Recognition of a Bacillaceae terminase by a helical minibinder

A tryptophan stands out from one helix of this terminase from Bacillaceae, offering a broad aromatic face among aliphatic and charged neighbours. The terminase is the target, and its partner is a minibinder of 77 residues.

Target sequence: MEMDDKKARAAQTRKLNKIRKDEHEKIVGLLKAIGTYSTSLTPLIETYLDAYVVYTVMYEEWRNDGFQATIMYINKAGHENEMKHPLAQQVADWNSKISKLLELLGLTPKLQKMVNGSTPKSTDKIQAFTQKWAKK

Starting binder sequence: DDDDSDEALEKAKDILKSMAQSMVDMIKSNPKLAGQADEFEKELQSIVEDAEKADGDSFGKLLTLFRAVFQKIIESL

Predicted structure:
């Protein structure tokens, strides 16, 4: 029924918006804790959040499919073969993108360990770069 | 402006291009997106081509355009 489809889409949208909002609060909180938060980071933060949402959708779909590393298919010769699960590939790809975006934000595991000590010098390079484009 | 700023820009360009390719792979593998696949791929290719030419002043606008494609894809998921 068309109304049920609209309710399902609205529920999914609310779920994804909450996931995005919660992660936004975490990222801003981490940046403030290490002393590097700036509104000039907003375009990079927003890009990270979008990638995070895509990752989460792919991960949940893969989980719902049982976290299978491979799926079975029948080749043209009629034999069953295994191939890498497409969602497993997507999750790995988007996880790599998330990690690289966190690095640009100064929130890599290496830099997060430095939160107990001092502000990482690499965040100065990122802030200098983003200040130029964020002002415009 | 300096070598460190240029290095950060090149890393950001590499990440943008890498994400664009991952989005193309996702579009091709997801039937919910198949009806818009050609449009998304054309938009992503245009953004990647412009990113090769971008400097620090113009890259932010390209990132905004890229995020607009992201939001369309998220809404279709």
């Amino acid at each position: 029924m068309e109304m049920d489809d609209k309710k399902a889409r609205a529920a999914q949208t609310r779920k994804l918006n909450k996931i995005r909002k919660d992660e936004h609060e975490k990222i801003v909180g981490l940046l403030k804790a290490i002393g590097t938060y700036s509104t000039s980071l907003t375009p990079l933060i927003e890009t990270y959040l979008d990638a995070y949402v895509v990752y989460t959708v792919m991960y949940e779909e893969w989980r719902n499919d049982g976290f299978q590393a491979t799926i079975m298919y029948i080749n043209k010769a009629g034999h069953e073969n295994e191939m890498k699960h497409p969602l497993a590939q997507q999750v790995a790809d988007w996880n790599s993108k998330i990690s690289k975006l966190l690095e640009l934000l100064g929130l890599t595991p290496k830099l997060q360990k430095m939160v107990n000590g001092s502000t990482p010098k690499s965040t100065d390079k990122i802030q200098a770069f983003t200040q130029k484009w964020a002002k415009k | 402006d300096d070598d460190d700023s240029d290095e950060a820009l090149e890393k950001a360009k590499d990440i943008l291009k890498s994400m664009a390719q991952s989005m193309v792979d996702m579009i091709k593998s997801n039937p919910k997106l198949a009806g818009q696949a050609d449009e998304f791929e054309k938009e992503l290719q245009s953004i990647v081509e412009d990113a090769e030419k971008a400097d620090g002043d113009s890259f932010g606008k390209l990132l905004t355009l890229f995020r607009a494609v992201f939001q369309k894809i998220i809404e279709s998921l």

The tryptophan, W94, meets S22 and M23 on the binder's first helix and F70 on its third. The third helix also passes the target's P43, the polar patch of E46, T47 and D50, and V54, while the binder's N-terminal end lies against target F129. All structures here are computed, and each effect comes from comparing predicted interfaces rather than from measurement. Every mutant is made from, and judged against, the working design, meaning the best binder so far.

The mutation R67->N, in the third helix, gives a far better predicted binder. Arginine forms salt bridges with target E46 and D50 but also lies near the positive R20. Asparagine stays against E46 and hydrogen-bonds to T47, suggesting that a short, neutral polar group suits this patch better than a long, charged one. The mutant becomes the working design.

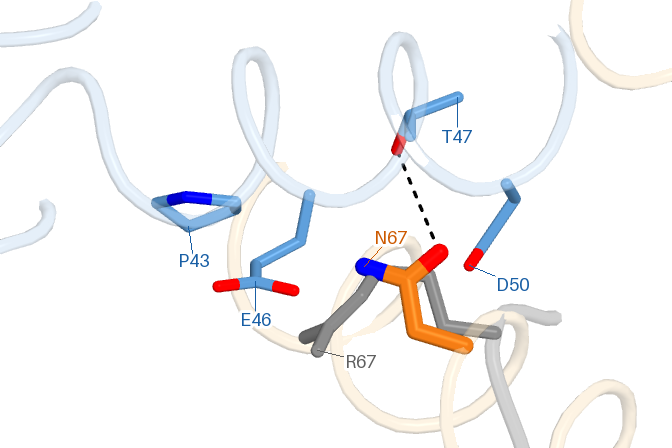
R67->N, with the old side chain in gray, the new in orange, and target P43, E46, T47 and D50 in blue. The close-ups each come from a single predicted structure, whose polar contacts are dashed; a bond that most other predictions lack is treated as absent in the text.

M26->L, in the first helix, leaves predicted binding about the same. Leucine keeps the hydrophobic contact with target M58 and adds one with Q90, apparently serving as an equivalent. The working design retains methionine.

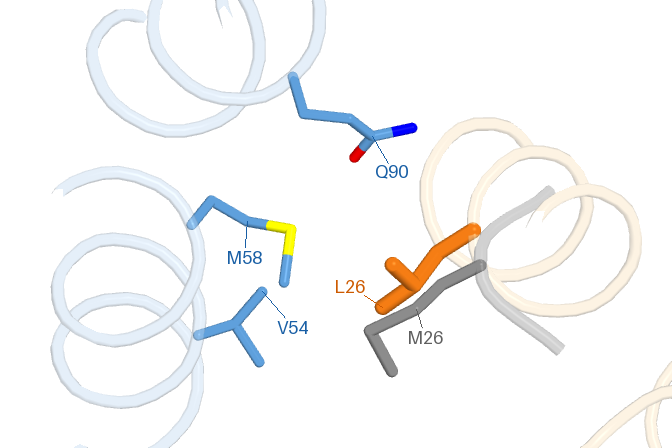
M26->L beside target V54, M58 and Q90.

Together, S18->W, L63->D and S76->Y are predicted to weaken binding greatly. The mutant cannot be placed reliably on the target, so only the old contacts are known. Binder S18 hydrogen-bonds to target K97, S76 grazes R9, and L63 nestles among P43, L44 and W133. A carboxylate in that nonpolar pocket is a plausible cause, though not an isolated one.

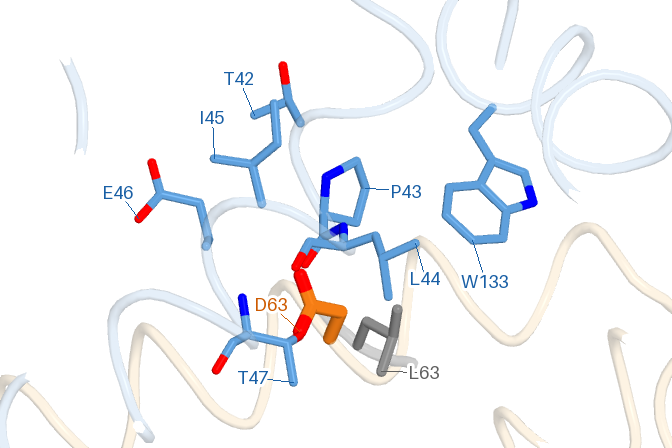
L63->D, overlaid on the working design's pose, near target P43, L44 and W133.

The mutant carrying M26->L, F70->M and Q71->R is a better predicted binder. Position 26 stays on target M58, the flexible methionine lies against target D50 and W94, and arginine turns a marginal contact with D50 into a salt bridge, despite nearby R20. Since M26->L alone changes little, the gain probably involves 70, 71 or both. All three are carried forward.

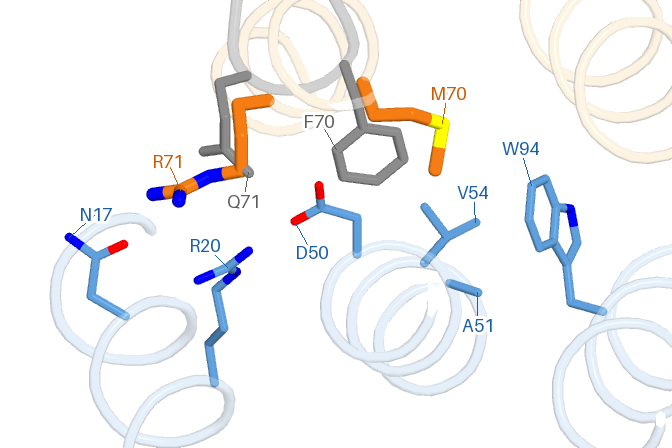
F70->M and Q71->R with target R20, D50, V54 and W94.

Combining E7->S, M23->I and R71->P is predicted to weaken binding. Isoleucine still meets target W94, but salt bridges to K125 and D50 disappear, and the binder shifts, its first helix losing contacts with target F129. Proline may distort the third helix, although its share cannot be separated.

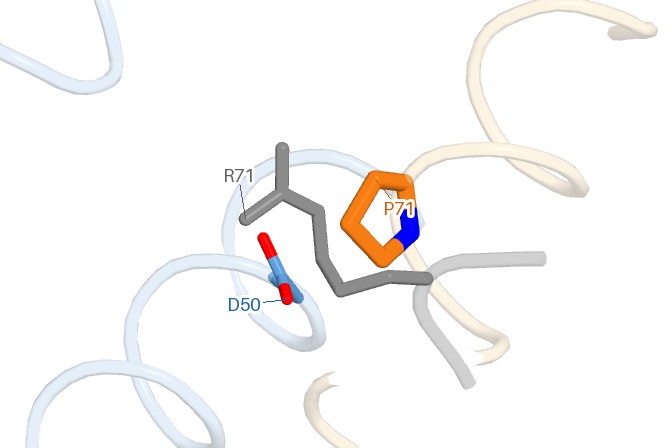
R71->P near target D50, with the old binder overlaid on the new pose.

M19->A makes little difference to predicted binding. From the first helix, methionine reaches target T47, A51, W94, K97 and L101, whereas alanine keeps only W94 and K97. Binder F66 now meets target T47, perhaps compensating. The mutation is not kept.

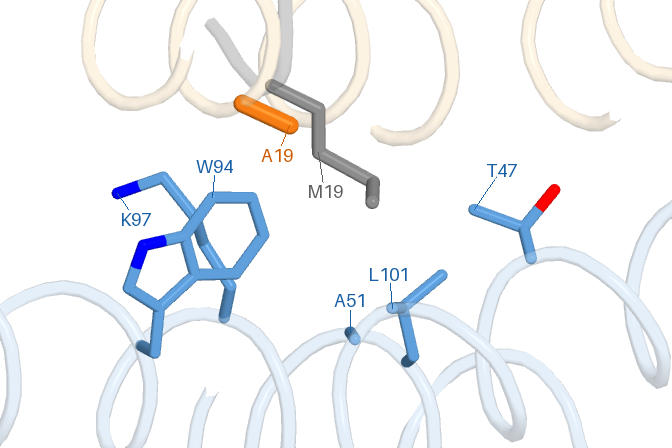
M19->A among target T47, A51, W94, K97 and L101.

With D4->N, L9->Y and M70->I, the mutant is a comparable predicted binder and is set aside. Positions 4 and 9 keep their target partners, K125 and F129. Isoleucine remains against target D50 but loses W94, so that contact seems dispensable in this combination.

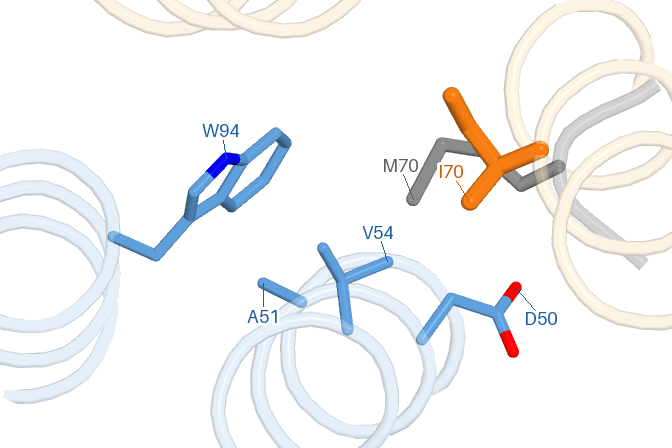
M70->I beside target D50, A51, V54 and W94.

S22->L, L63->M and R71->K leave predicted binding essentially unchanged. Leucine trades a hydrogen bond to target K97 for wider packing, methionine occupies the pocket at P43, L44 and W133, and lysine finds no lasting partner. Added packing may offset the lost salt bridge to target D50. The working design stands.

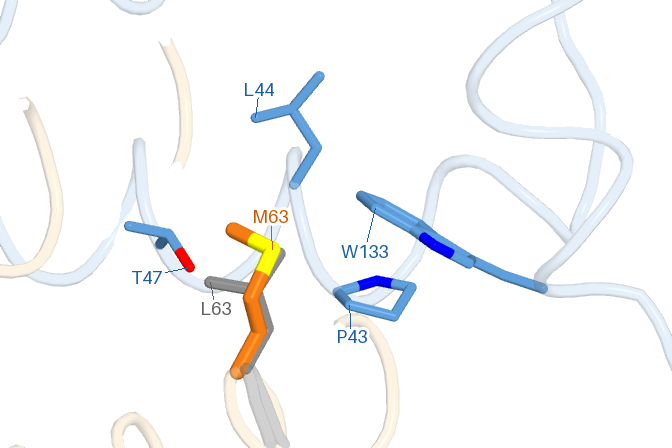
L63->M with target P43, L44, T47 and W133.

I15->T, in the first helix, is predicted to be roughly neutral and is not adopted. The smaller threonine loses target K100 but still touches L101 and L104, which may be all this position needs.

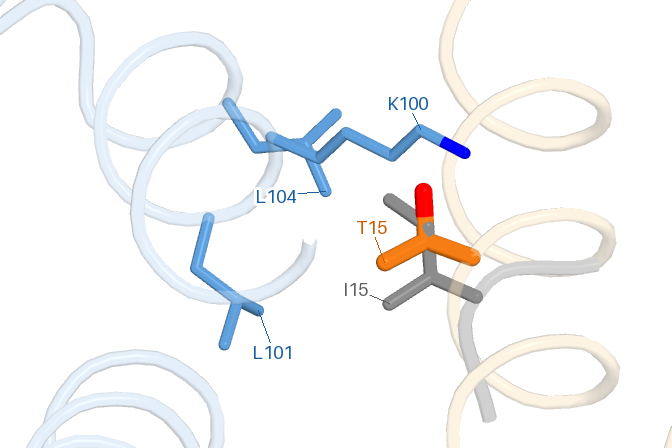
I15->T facing target K100, L101 and L104.

The combination of L9->A, L26->Y and D57->S is neither a better nor a poorer predicted binder. Alanine still reaches target F129, and tyrosine adds a hydrogen bond to E61 while keeping M58. The binder's loop, however, loses contacts with target W133 and K136, so gains and losses may cancel. None is retained.

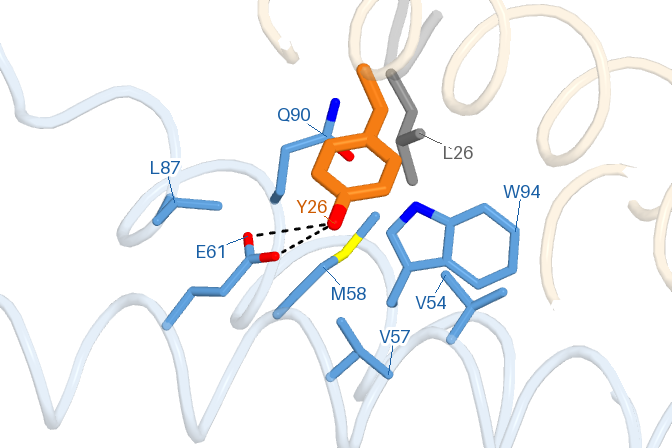
L26->Y near target V54, M58, E61 and Q90.

G60->D, early in the third helix, has no appreciable effect on predicted binding. Aspartate rests on target P43 and pairs with K136, but binder L9 and A12 leave target F129, possibly offsetting the new salt bridge. Glycine stays.

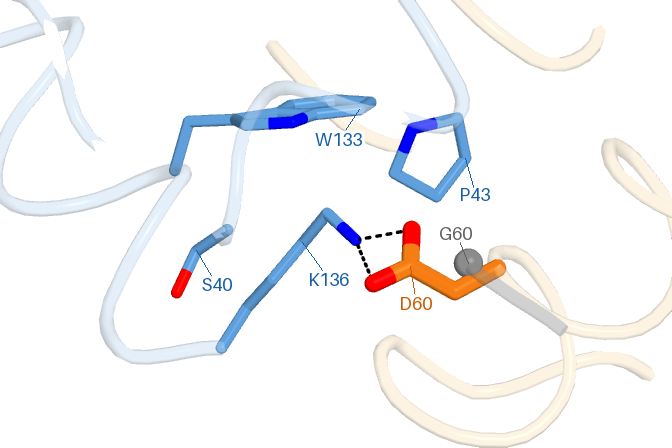
G60->D beside target P43, W133 and K136.

E7->Q, G56->Y and R71->Y yield a similar predicted binder, which is not pursued. Salt bridges to target K125 and D50 vanish, while the loop tyrosine at 56 replaces a backbone hydrogen bond to target W133 with packing across F129, K132 and W133. Aromatic contact may make up for the lost charge pairs.

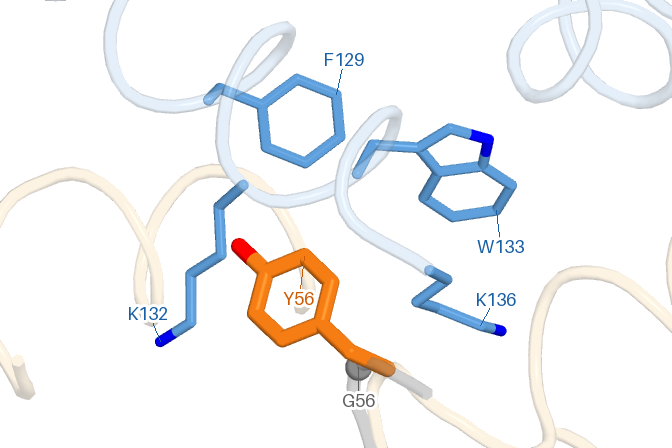
G56->Y with target F129, K132, W133 and K136.

The third-helix mutations N67->Q, M70->L and R71->H make a far poorer predicted binder. Glutamine, just one methylene longer than asparagine, loses the hydrogen bonds to target T47 and the P43 backbone. Leucine lets go of target W94, and histidine of D50. Other mutants tolerate those two losses separately, which points toward position 67 without proving it responsible.

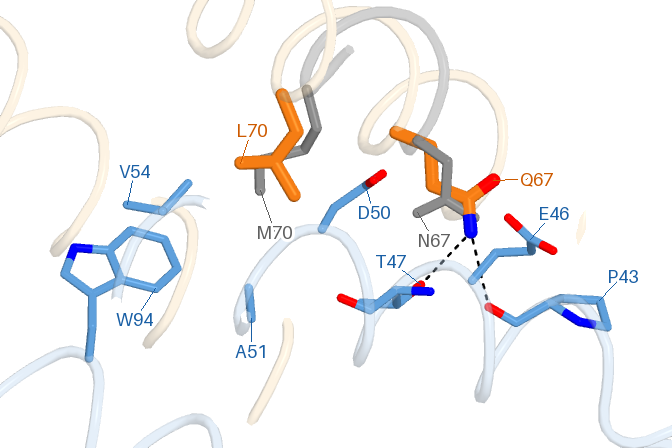
N67->Q and M70->L near target P43, T47, D50 and W94.

After E7->L, I15->L and D25->Q, predicted binding is much as before. Position 7 gives up its salt bridge to target K125, but binder D4 takes it over. Leucine at 15 keeps target K100 and L101, and position 25 still only brushes Q90. The working design is unchanged.

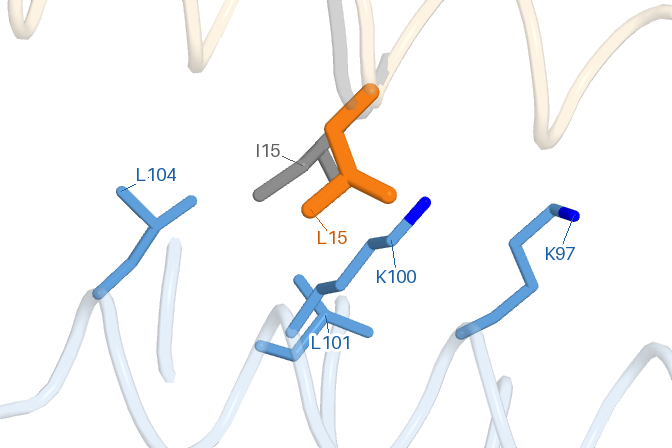
I15->L facing target K97, K100, L101 and L104.

Together, D1->S, M23->L and L77->Y are predicted to strengthen binding. Position 1 has no stable partner in either form, and position 23 stays on target W94. The C-terminal tyrosine covers target V57, M58 and E61, where leucine meets only V57. This broader coverage is the likeliest explanation, though no mutant tests it alone. All three enter the working design.

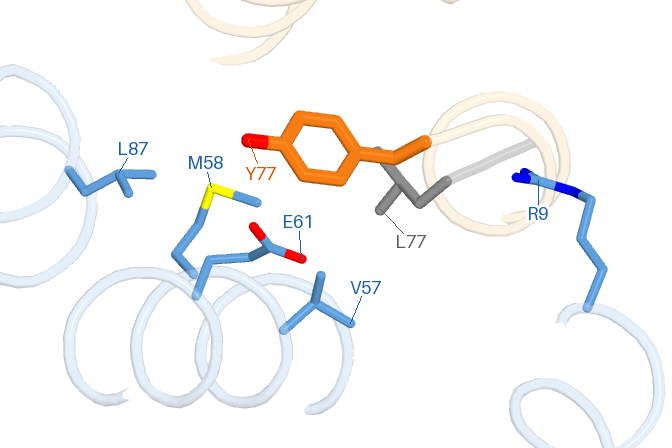
L77->Y beside target V57, M58 and E61.

N67->S leaves predicted binding about level. Serine gives up contact with target E46 and the hydrogen bond to T47, but bonds to D50 instead. A small polar residue can apparently use either partner. Asparagine is retained.

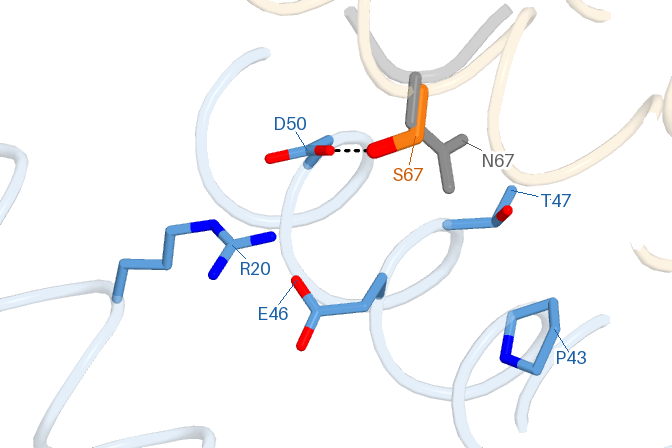
N67->S with target E46, T47 and D50.

M19->K is predicted to weaken binding severely, and no dependable bound arrangement emerges. Methionine lies among target T47, W94 and K97. Because alanine is tolerated here, lost packing is an unlikely cause. More probably, lysine brings a positive charge into a sheltered spot beside the positive K97.

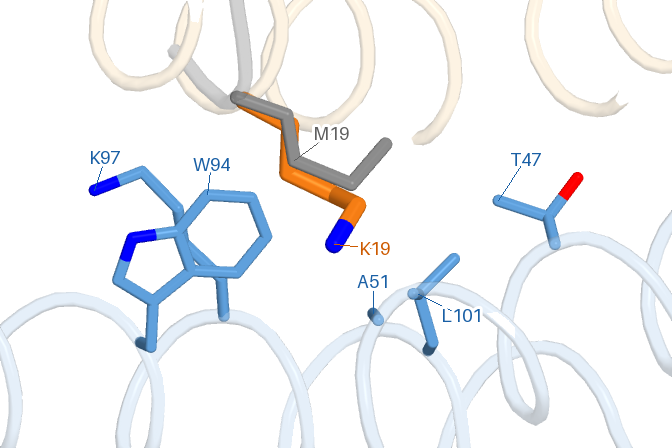
M19->K among target T47, W94, K97 and L101.

The N67->Y mutant is a far poorer predicted binder. Tyrosine touches target E46 but makes no hydrogen bond to T47. Binder R71 also loses its salt bridge to target D50, and binder E75 and S76 their backbone hydrogen bonds to target R9. The ring seems too bulky to let the helix settle.

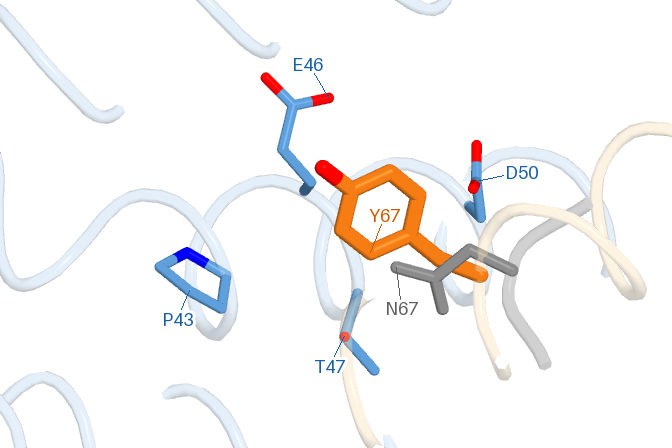
N67->Y near target P43, E46, T47 and D50.

L63->Y is predicted to weaken binding. Tyrosine keeps leucine's contacts with target P43, L44 and W133 and extends to T47, while binder N67, one turn away, loses its packing and hydrogen bond with that threonine. The larger ring appears to gain contact at its neighbour's expense.

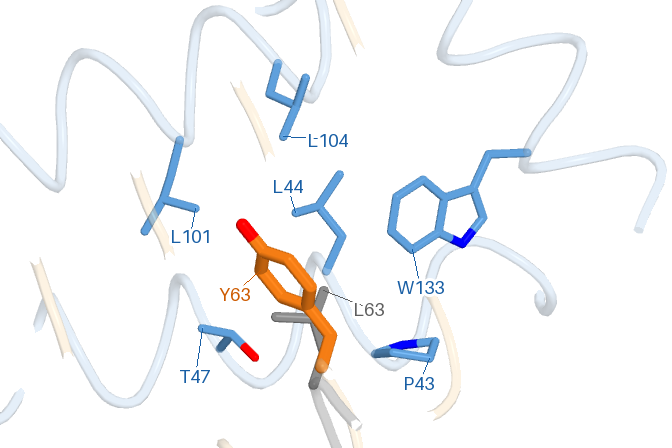
L63->Y with target P43, L44, T47 and W133.

The best design overall carries D1->S, M23->L, M26->L, R67->N, F70->M, Q71->R and L77->Y. Its interface is confidently modelled, and it is a far better predicted binder than the starting design.

Final binder sequence: SDDDSDEALEKAKDILKSMAQSLVDLIKSNPKLAGQADEFEKELQSIVEDAEKADGDSFGKLLTLFNAVMRKIIESY

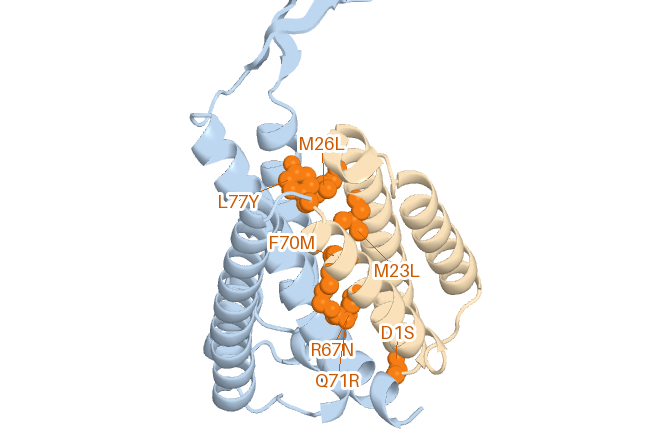
The final complex, with the target in pale blue, the binder in pale orange and side chains that differ from the start as orange spheres.

Against this target, the predictions favor a short polar side chain, asparagine or serine, at binder position 67, hydrogen-bonded to target T47 or D50. Around it they favor nonpolar residues: leucine or perhaps methionine at 63 against target P43, L44 and W133, and methionine at 19 and 70 with leucine at 23 around target W94. Alanine also serves at 19. Arginine at 71, paired with target D50, and tyrosine at 77, over target V57 and M58, belong to favored combinations, though neither is tested alone. Binder positions 15 and 26 accept several side chains.

The predictions disfavor long or bulky residues at 67, tyrosine at 63 and lysine at 19. With less certainty, because other mutations accompany them, they also argue against aspartate at 63 and proline at 71.